Editing an antibody Fv against a GCR1-like domain protein

The target was a transcription activator GCR1-like domain-containing protein from leotiomyceta.

Target sequence: MAANILSQYSGFQHDPNAPILEEFQRLAALRGWKAGSKRYKTTLRTCLQAESRELFRSDGRLDALQQLCRDVGVHPTPETITSCRKALQNVNVNIIDLIDSRRCGSAVETFRTRVALRNYSKMQGKIYPKQWAKSDDAIRNLLIRMW

Starting Fv, numbered sequentially along each chain: VH: DVQLQESGPSLVKPSQTLSLTCSVTGDTRGIGGWSWIRKFPGNRLEYMGFVNILDSTAYNPSLKSRISITRDTSKNQYYLDLNSVTTEDTATYYCANALLEYWGQGTLVTVSA VL: DIVLTQSPATLSVTPGNSVSLSCRASQSILNFLHWYQQKSHESPRLLIKYATKRMSGIPSRFSGSGSGTDFTLSINSVETEDFGMYFCQQSYSLNLTFGGGTKLEIK

Backbone model:
Amino acid sequence: MAANILSQYSGFQHDPNAPILEEFQRLAALRGWKAGSKRYKTTLRTCLQAESRELFRSDGRLDALQQLCRDVGVHPTPETITSCRKALQNVNVNIIDLIDSRRCGSAVETFRTRVALRNYSKMQGKIYPKQWAKSDDAIRNLLIRMW
Amino acid sequence: DVQLQESGPSLVKPSQTLSLTCSVTGDTRGIGGWSWIRKFPGNRLEYMGFVNILDSTAYNPSLKSRISITRDTSKNQYYLDLNSVTTEDTATYYCANALLEYWGQGTLVTVSA
Amino acid sequence: DIVLTQSPATLSVTPGNSVSLSCRASQSILNFLHWYQQKSHESPRLLIKYATKRMSGIPSRFSGSGSGTDFTLSINSVETEDFGMYFCQQSYSLNLTFGGGTKLEIK
């Protein structure tokens, strides 16, 4: 079971079924971390990396890629790894929304353009660290295009 | 079913700071930012700016030197401060979520001596 | 700033007839155009997002079309509750801007 970094903080009652950024903000408020501080940014990055690990490990697994296609509304579901990857390369979706759909079943909105996704992400505060998005994980093209 | 309610003074003197509060009730899950918009006499709408869940802001360039939008997550409130007001700042002020899907009822603020 | 020009400024219509409202952007905004209705003493209500996506609870007589610089809100068979102001708004830039509005009134 992947360790949930938020559950490791004494005095914080983490809800694993709540949206990840709302839980992080509750923790940050409890601990007095100011937005923009090094502690805040580093902990947020680590938290998002841990929550997104399964999304990044979908590459090379047909059933995991097929589920990702269904999650983002690719229909009909492609039957091969190659066709799943091809279908996903043109999907614009926020990675934090994908994390939350797995956590609490929230809806995942897709966007026609990368500009729409970027503006949505900034207005909603759903920014995923670019350094981590460049890793060689299962949905690389999808994740890289969402920043 | 998110409800937003603006509160604050209805009359402000020129050169003072206009300060408004938006109180949010209901289910805010998935809402990551909050905006202020104003409507001038004559039905012209002006976007003022937003603050998001990471406390990042973007402001209308015409207001950038005078505006501050902040929030308090423990109270589910967010705030507008507009410095050095003039009679041209008389408007109905609305709070909304950042995507402008849910709006408050609006509050008329008159700036006059 | 991205300027949105709405026309006509006022549109008089007999209920049951159909109308089209125009919004023109000063530069391409792709599909980042949204339509609002505001009745007297009410807050704006989002009707259409991203040029064509009707919001939940909005009657099917409302539809949006267009992309780039030219956008249209269509109301088929106008009902008496539809009278009021209509605004377009762009989100292509984070400096969001609104059109000047079209007043839909009873003929």
């Amino acid at each position: 079971m992947a360790a949930n970094i938020l559950s490791q903080y004494s005095g914080f009652q983490h809800d694993p079924n709540a949206p990840i950024l709302e839980e992080f903000q509750r923790l940050a408020a409890l601990r007095g971390w100011k937005a923009g501080s090094k502690r805040y940014k580093t902990t947020l990055r680590t938290c998002l990396q841990a929550e997104s690990r399964e999304l990044f490990r979908s590459d090379g697994r047909l059933d995991a890629l097929q589920q990702l296609c269904r999650d983002v509304g690719v229909h009909p579901t492609p039957e091969t790894i190659t066709s799943c990857r091809k279908a996903l390369q043109n999907v614009n979706v926020n990675i934090i929304d994908l994390i939350d759909s797995r956590r609490c079943g929230s809806a995942v909105e897709t966007f026609r353009t990368r500009v729409a996704l970027r503006n949505y992400s900034k207005m909603q505060g759903k920014i995923y660290p670019k350094q981590w998005a460049k890793s060689d994980d299962a949905i690389r093209n999808l994740l890289i295009r969402m920043w | 079913d998110v409800q937003l309610q603006e509160s604050g003074p209805s009359l402000v003197k020129p050169s003072q700071t206009l300060s408004l509060t938006c109180s949010v009730t209901g289910d805010t899950r998935g809402i990551g930012g909050w905006s202020w918009i104003r409507k001038f006499p004559g039905n012209r709408l002006e976007y003022m700016g937003f603050v998001n869940i990471l406390d990042s802001t973007a402001y209308n360039p015409s207001l950038k030197s005078r505006i501050s939008i902040t929030r308090d997550t423990s109270k589910n409130q967010y705030y507008l401060d507009l410095n050095s007001v003039t009679t041209e700042d008389t408007a109905t002020y609305y709070c909304a979520n950042a995507l402008l899907e849910y709006w408050g009822q609006g509050t008329l603020v008159t700036v006059s001596a | 700033d991205i300027v949105l020009t709405q026309s006509p400024a006022t549109l008089s219509v007999t209920p049951g007839n159909s109308v089209s409202l125009s919004c023109r952007a000063s530069q391409s905004i792709l599909n980042f155009l949204h339509w609002y209705q505001q009745k007297s003493h009410e807050s704006p209500r989002l009707l259409i997002k991203y040029a064509t996506k009707r919001m939940s609870g909005i009657p099917s007589r409302f539809s949006g079309s267009g992309s780039g610089t030219d956008f249209t809100l269509s109301i088929n068979s106008v009902e008496t509750e539809d009278f009021g102001m209509y605004f377009c708004q762009q989100s292509y830039s984070l400096n969001l801007t609104f059109g000047g509005g079209t007043k839909l009134e009873i003929k």

All structures and binding changes described here came from computational prediction, and none was observed experimentally.

The first trial, light L94T, was predicted to impair binding. The leucine in CDR-L3 had rested against target N119, K122 and M123, and with threonine the complex could not be modelled reliably. The shorter, more polar side chain probably covered that stretch of helix less well. Leucine stayed.

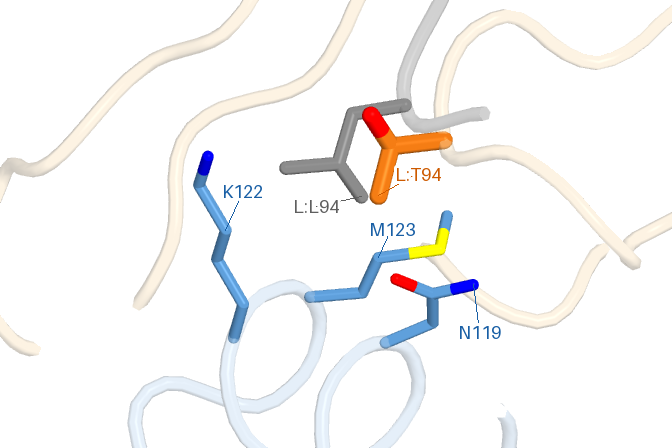
Light L94T beside target N119, K122 and M123, with the old side chain gray, the new one orange and the target's residues blue. The close-ups each come from a single predicted structure, whose polar contacts are dashed; the description keeps to bonds found in a majority of the models.

Heavy G32F was predicted to improve binding. This CDR-H1 glycine had only grazed target M123, Q124 and G125. Phenylalanine reached target P19, L21, E22, Q124 and K126, and heavy N52 gained contact with Q124 too. The ring seemed to fill vacant space between segments far apart in the target's sequence. The edit joined the parent sequence, the best design so far and the basis for the next trial.

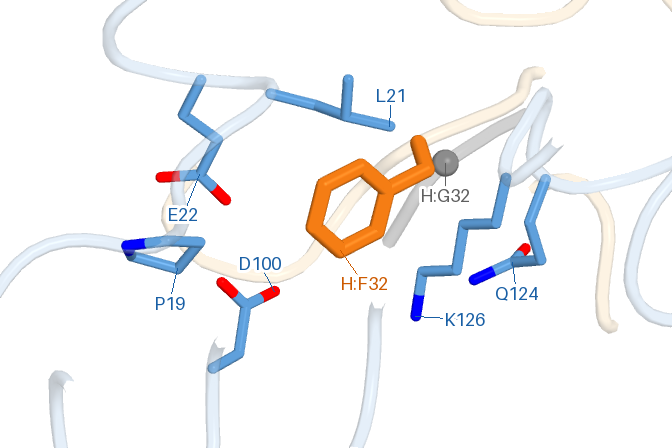
Heavy G32F with target P19, L21, E22, Q124 and K126.

With heavy R29N, the Fv was predicted to bind worse. The CDR-H1 arginine had formed a salt bridge with target D15 and leaned on E22, whereas asparagine touched only P19. A long, positive side chain plausibly suited these acidic neighbours better than a short, neutral one, and arginine was retained.

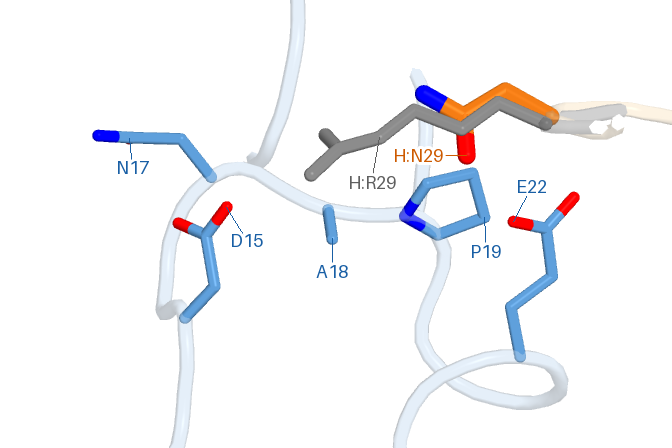
Heavy R29N near target D15, P19 and E22.

Heavy F50V + heavy L99Y was predicted to diminish binding. In CDR-H2, valine kept the phenylalanine's contact with target M123 but no longer reached K122. In CDR-H3, tyrosine added target M123 to the leucine's partners, Y120 and Q124. The salt bridge from light K53 to target E109 also disappeared. Neither edit was tried alone, so the blame could not be assigned, and both were dropped.

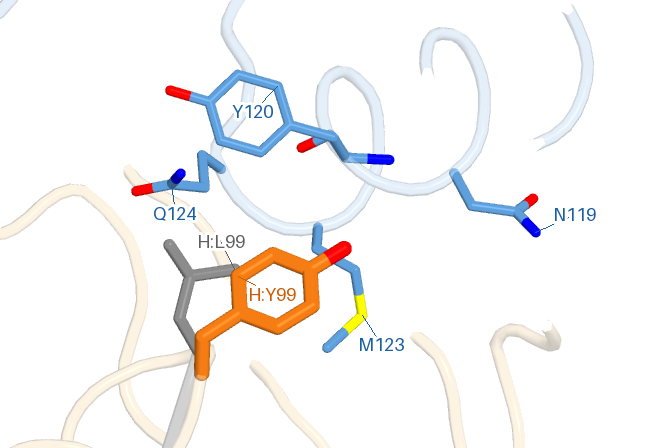
Heavy L99Y with target Y120, M123 and Q124.

Heavy N52I was predicted to impair binding severely and was discarded. The asparagine in CDR-H2 had hydrogen-bonded to the backbone of target K122 while lying against Q124 and G125. The variant gave no trustworthy pose. An isoleucine side chain cannot make that bond, and its branched shape may also have fitted poorly.

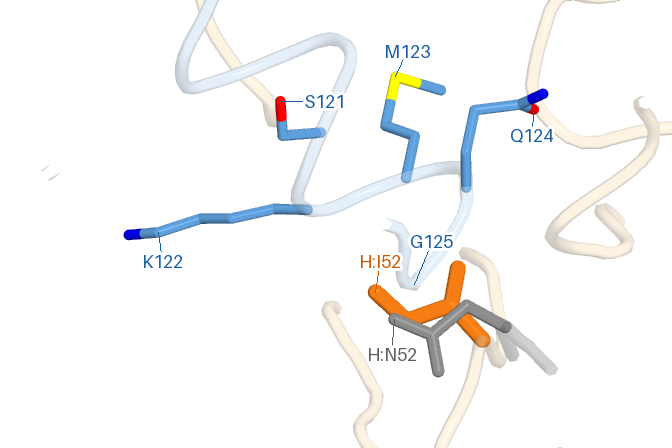
Heavy N52I, laid onto the earlier design's pose, near target K122, Q124 and G125.

Light N31Y was predicted to boost binding and entered the parent sequence. The CDR-L1 asparagine had simply rested on target R112, while tyrosine kept that contact and added a hydrogen bond to its backbone. Greater reach toward this loop may have helped. Elsewhere, heavy R29 traded its packing on target E22 for P19.

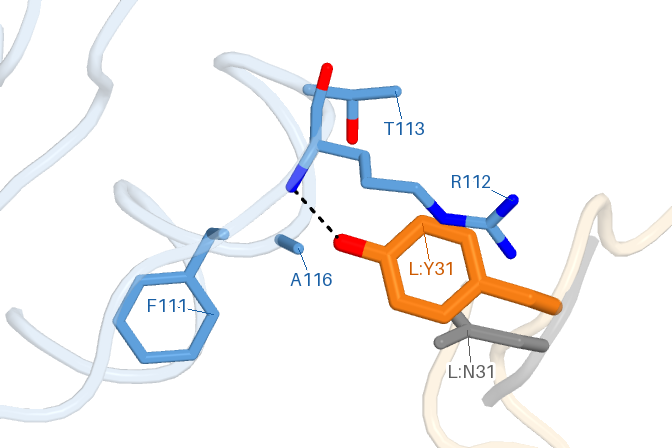
Light N31Y next to target R112 and T113.

The heavy N52D variant was predicted to bind far worse, so asparagine remained. Aspartate had no steady place in a dependable model of the complex, despite being nearly the same shape. It lacks the amide NH2, which suggested that asparagine had been donating a hydrogen bond to the carbonyl of target K122. That reading also fitted the isoleucine result.

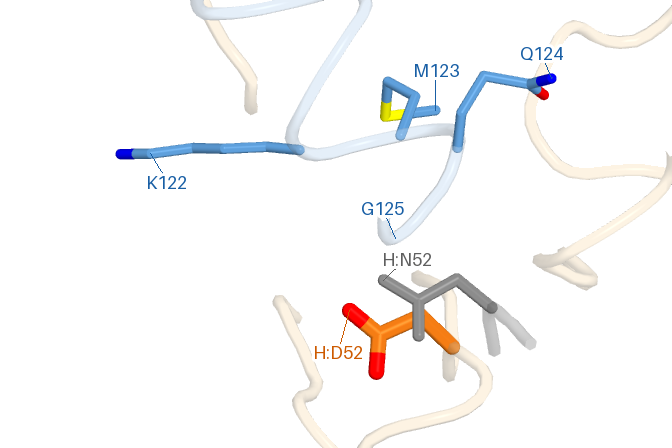
Heavy N52D near target K122, Q124 and G125.

Light L94R was predicted to diminish binding and was not kept. Arginine made no consistent contact where leucine had covered target N119, K122 and M123, and its charge may have been unwelcome beside the lysine. With both a small polar and a long charged replacement faring worse, the site appeared to prefer a hydrophobic side chain.

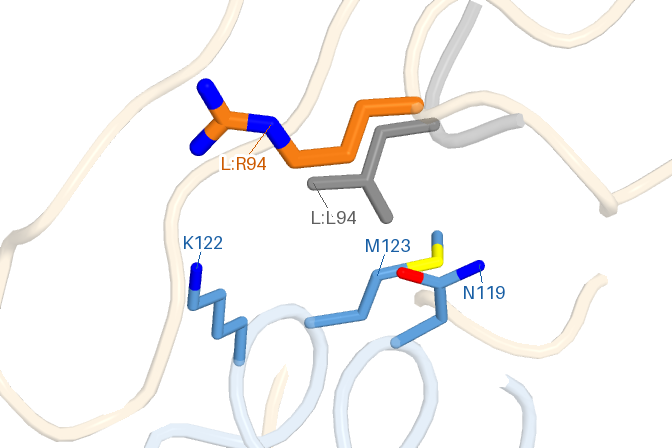
Light L94R with target N119, K122 and M123.

Heavy T28K + light F32V was predicted to improve binding greatly, and both edits were carried forward. Heavy position 28 in CDR-H1 only brushed target E22, before and after. In CDR-L1, the phenylalanine had contacted target V115 and A116, and valine kept just A116. Meanwhile, light L30 gained contact with target T113, and light L96 with target M123. Removing the ring may have let the light chain settle closer, but the paired change did not establish which edit was responsible.

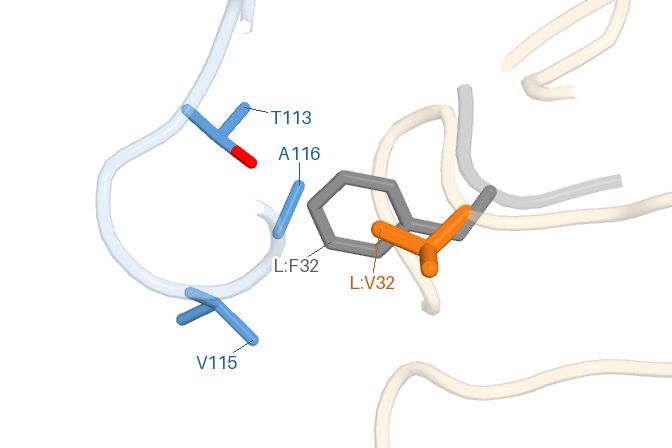
Light F32V beside target T113, V115 and A116.

For heavy I53L + light L96K, the Fv was predicted to bind much worse. The CDR-H2 isoleucine had sat against target L21, E22 and Q25, with its backbone hydrogen-bonded to Q25, and the CDR-L3 leucine had touched target M123. No reliable complex emerged for the variant. Altered branching against the helix or a charge beside the methionine could each have been the cause. Neither edit was adopted.

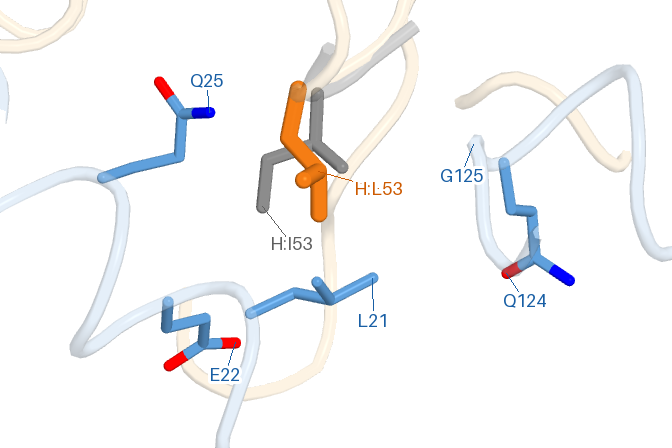
Heavy I53L, laid onto the earlier design's pose, near target L21, E22 and Q25.

Heavy F32Q was predicted to leave binding about the same. Phenylalanine's packing on target P19, L21, Q124 and K126 gave way to glutamine resting on E22 and hydrogen-bonding to it. A polar interaction apparently made up for the lost nonpolar surface, so an aromatic ring was not essential. With nothing gained, the parent sequence kept phenylalanine.

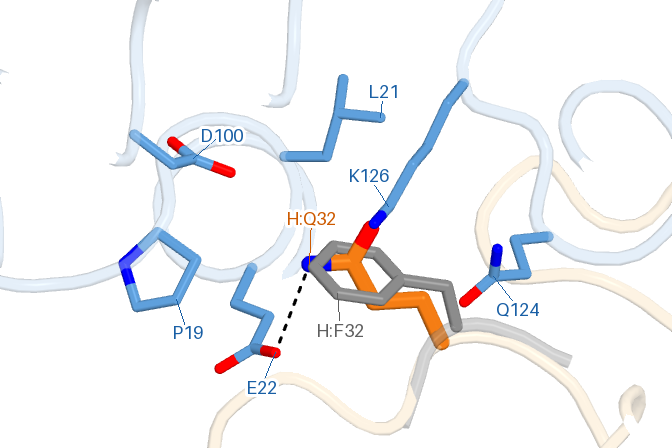
Heavy F32Q among target P19, L21, E22, Q124 and K126.

Heavy K28Y was predicted to make little difference to binding, and lysine stayed. Both side chains made only glancing contact with target E22. This suggested that the lysine's charge mattered little, and hinted that light F32V had driven the earlier paired gain, although that edit was never tested alone.

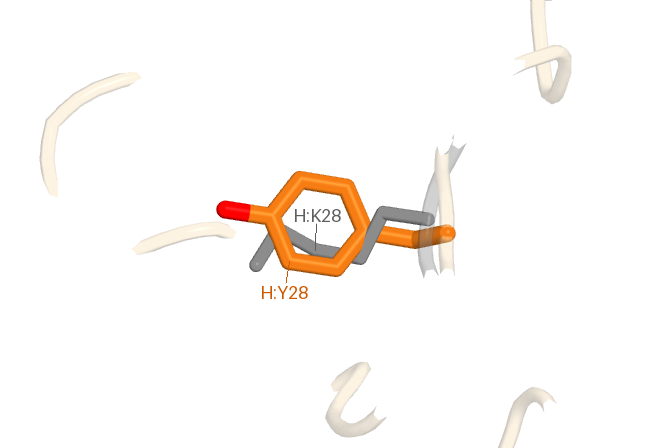
Heavy K28Y, with no target residue close enough to be drawn.

Heavy F32W was predicted to impair binding and was set aside. Tryptophan kept the phenylalanine's partners and added target E22, but CDR-H2 paid a price. Heavy I53 lost its contact with E22 and its backbone hydrogen bond to target Q25, while heavy L54 shifted from target L44 to I127. The larger ring seemed to gain contact by disturbing its neighbours.

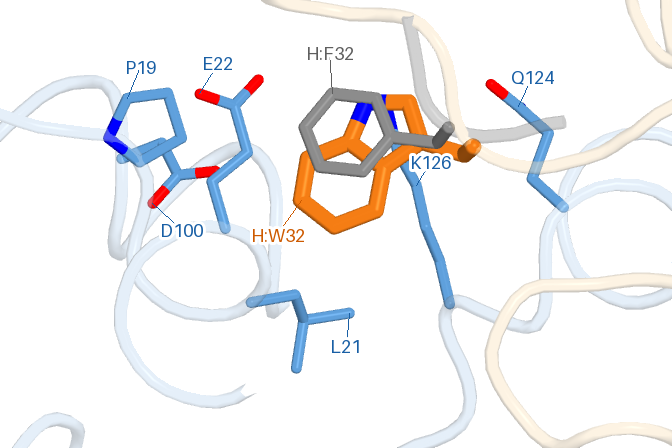
Heavy F32W with target P19, L21, E22, Q124 and K126.

With light Y31T, the Fv was predicted to bind about equally well, and tyrosine was kept. By then the tyrosine was resting on target R112 and T113 without its earlier hydrogen bond, and threonine scarcely reached R112. The contacts did not explain why that loss cost so little. Tyrosine's advantage may have depended on the earlier sequence background.

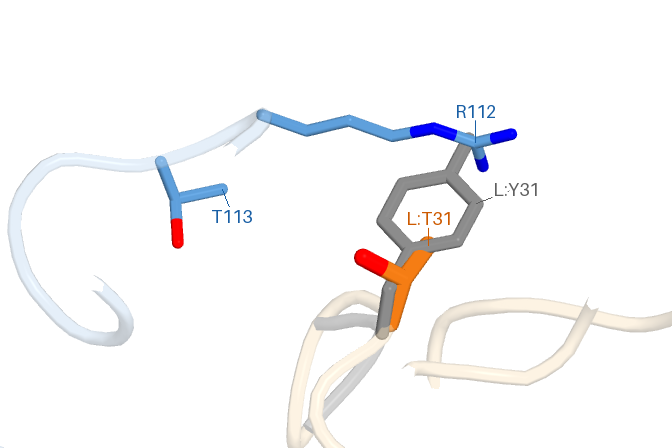
Light Y31T beside target R112 and T113.

Heavy F32G, a return to the starting residue, was predicted to diminish binding and was rejected. Glycine gave up the ring's packing and again only skimmed target M123, Q124 and G125. Heavy I53 lost target E22, heavy L54 moved from target L44 to I127, and light V32 lost target A116. Filling this space apparently helped seat both chains.

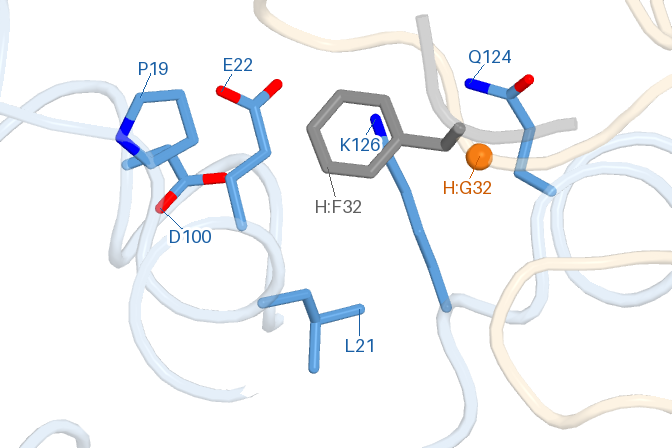
Heavy F32G near target P19, L21, E22, Q124 and K126.

The best design overall carried heavy T28K + heavy G32F + light N31Y + light F32V. It was predicted to bind far better than the starting Fv, with a confidently modelled interface.

Final sequence: VH: DVQLQESGPSLVKPSQTLSLTCSVTGDKRGIFGWSWIRKFPGNRLEYMGFVNILDSTAYNPSLKSRISITRDTSKNQYYLDLNSVTTEDTATYYCANALLEYWGQGTLVTVSA VL: DIVLTQSPATLSVTPGNSVSLSCRASQSILYVLHWYQQKSHESPRLLIKYATKRMSGIPSRFSGSGSGTDFTLSINSVETEDFGMYFCQQSYSLNLTFGGGTKLEIK

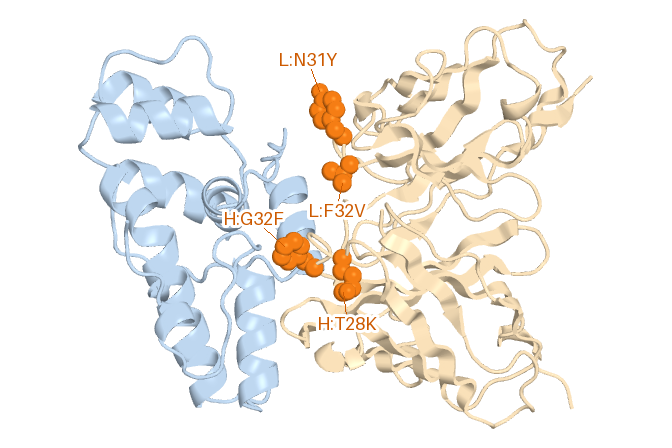
The whole final complex, with the target pale blue, the binder pale orange and side chains that differ from the start shown as orange spheres.

Around target N119 to G125, the predictions favored asparagine at heavy 52 to bond with the K122 backbone, and hydrophobic leucine at light 94. Heavy F50, heavy L99 and light L96 also packed there, though they were changed only in paired edits. Near target P19, L21 and E22, the preference was for arginine over asparagine at heavy 29 and a medium-to-large side chain at heavy 32, either phenylalanine or glutamine, with heavy I53 lying along the helix.

Along target E109 to A116, the best modelled design had a small valine at light 32 and salt bridges from light K49 and K53 to E109. Light 31 accepted tyrosine or threonine, and heavy 28 lysine or tyrosine. Above all, the predictions argued against losing the amide at heavy 52 or combining heavy I53L + light L96K. They also disfavored polar or charged replacements at light 94, and either emptying heavy 32 with glycine or overfilling it with tryptophan.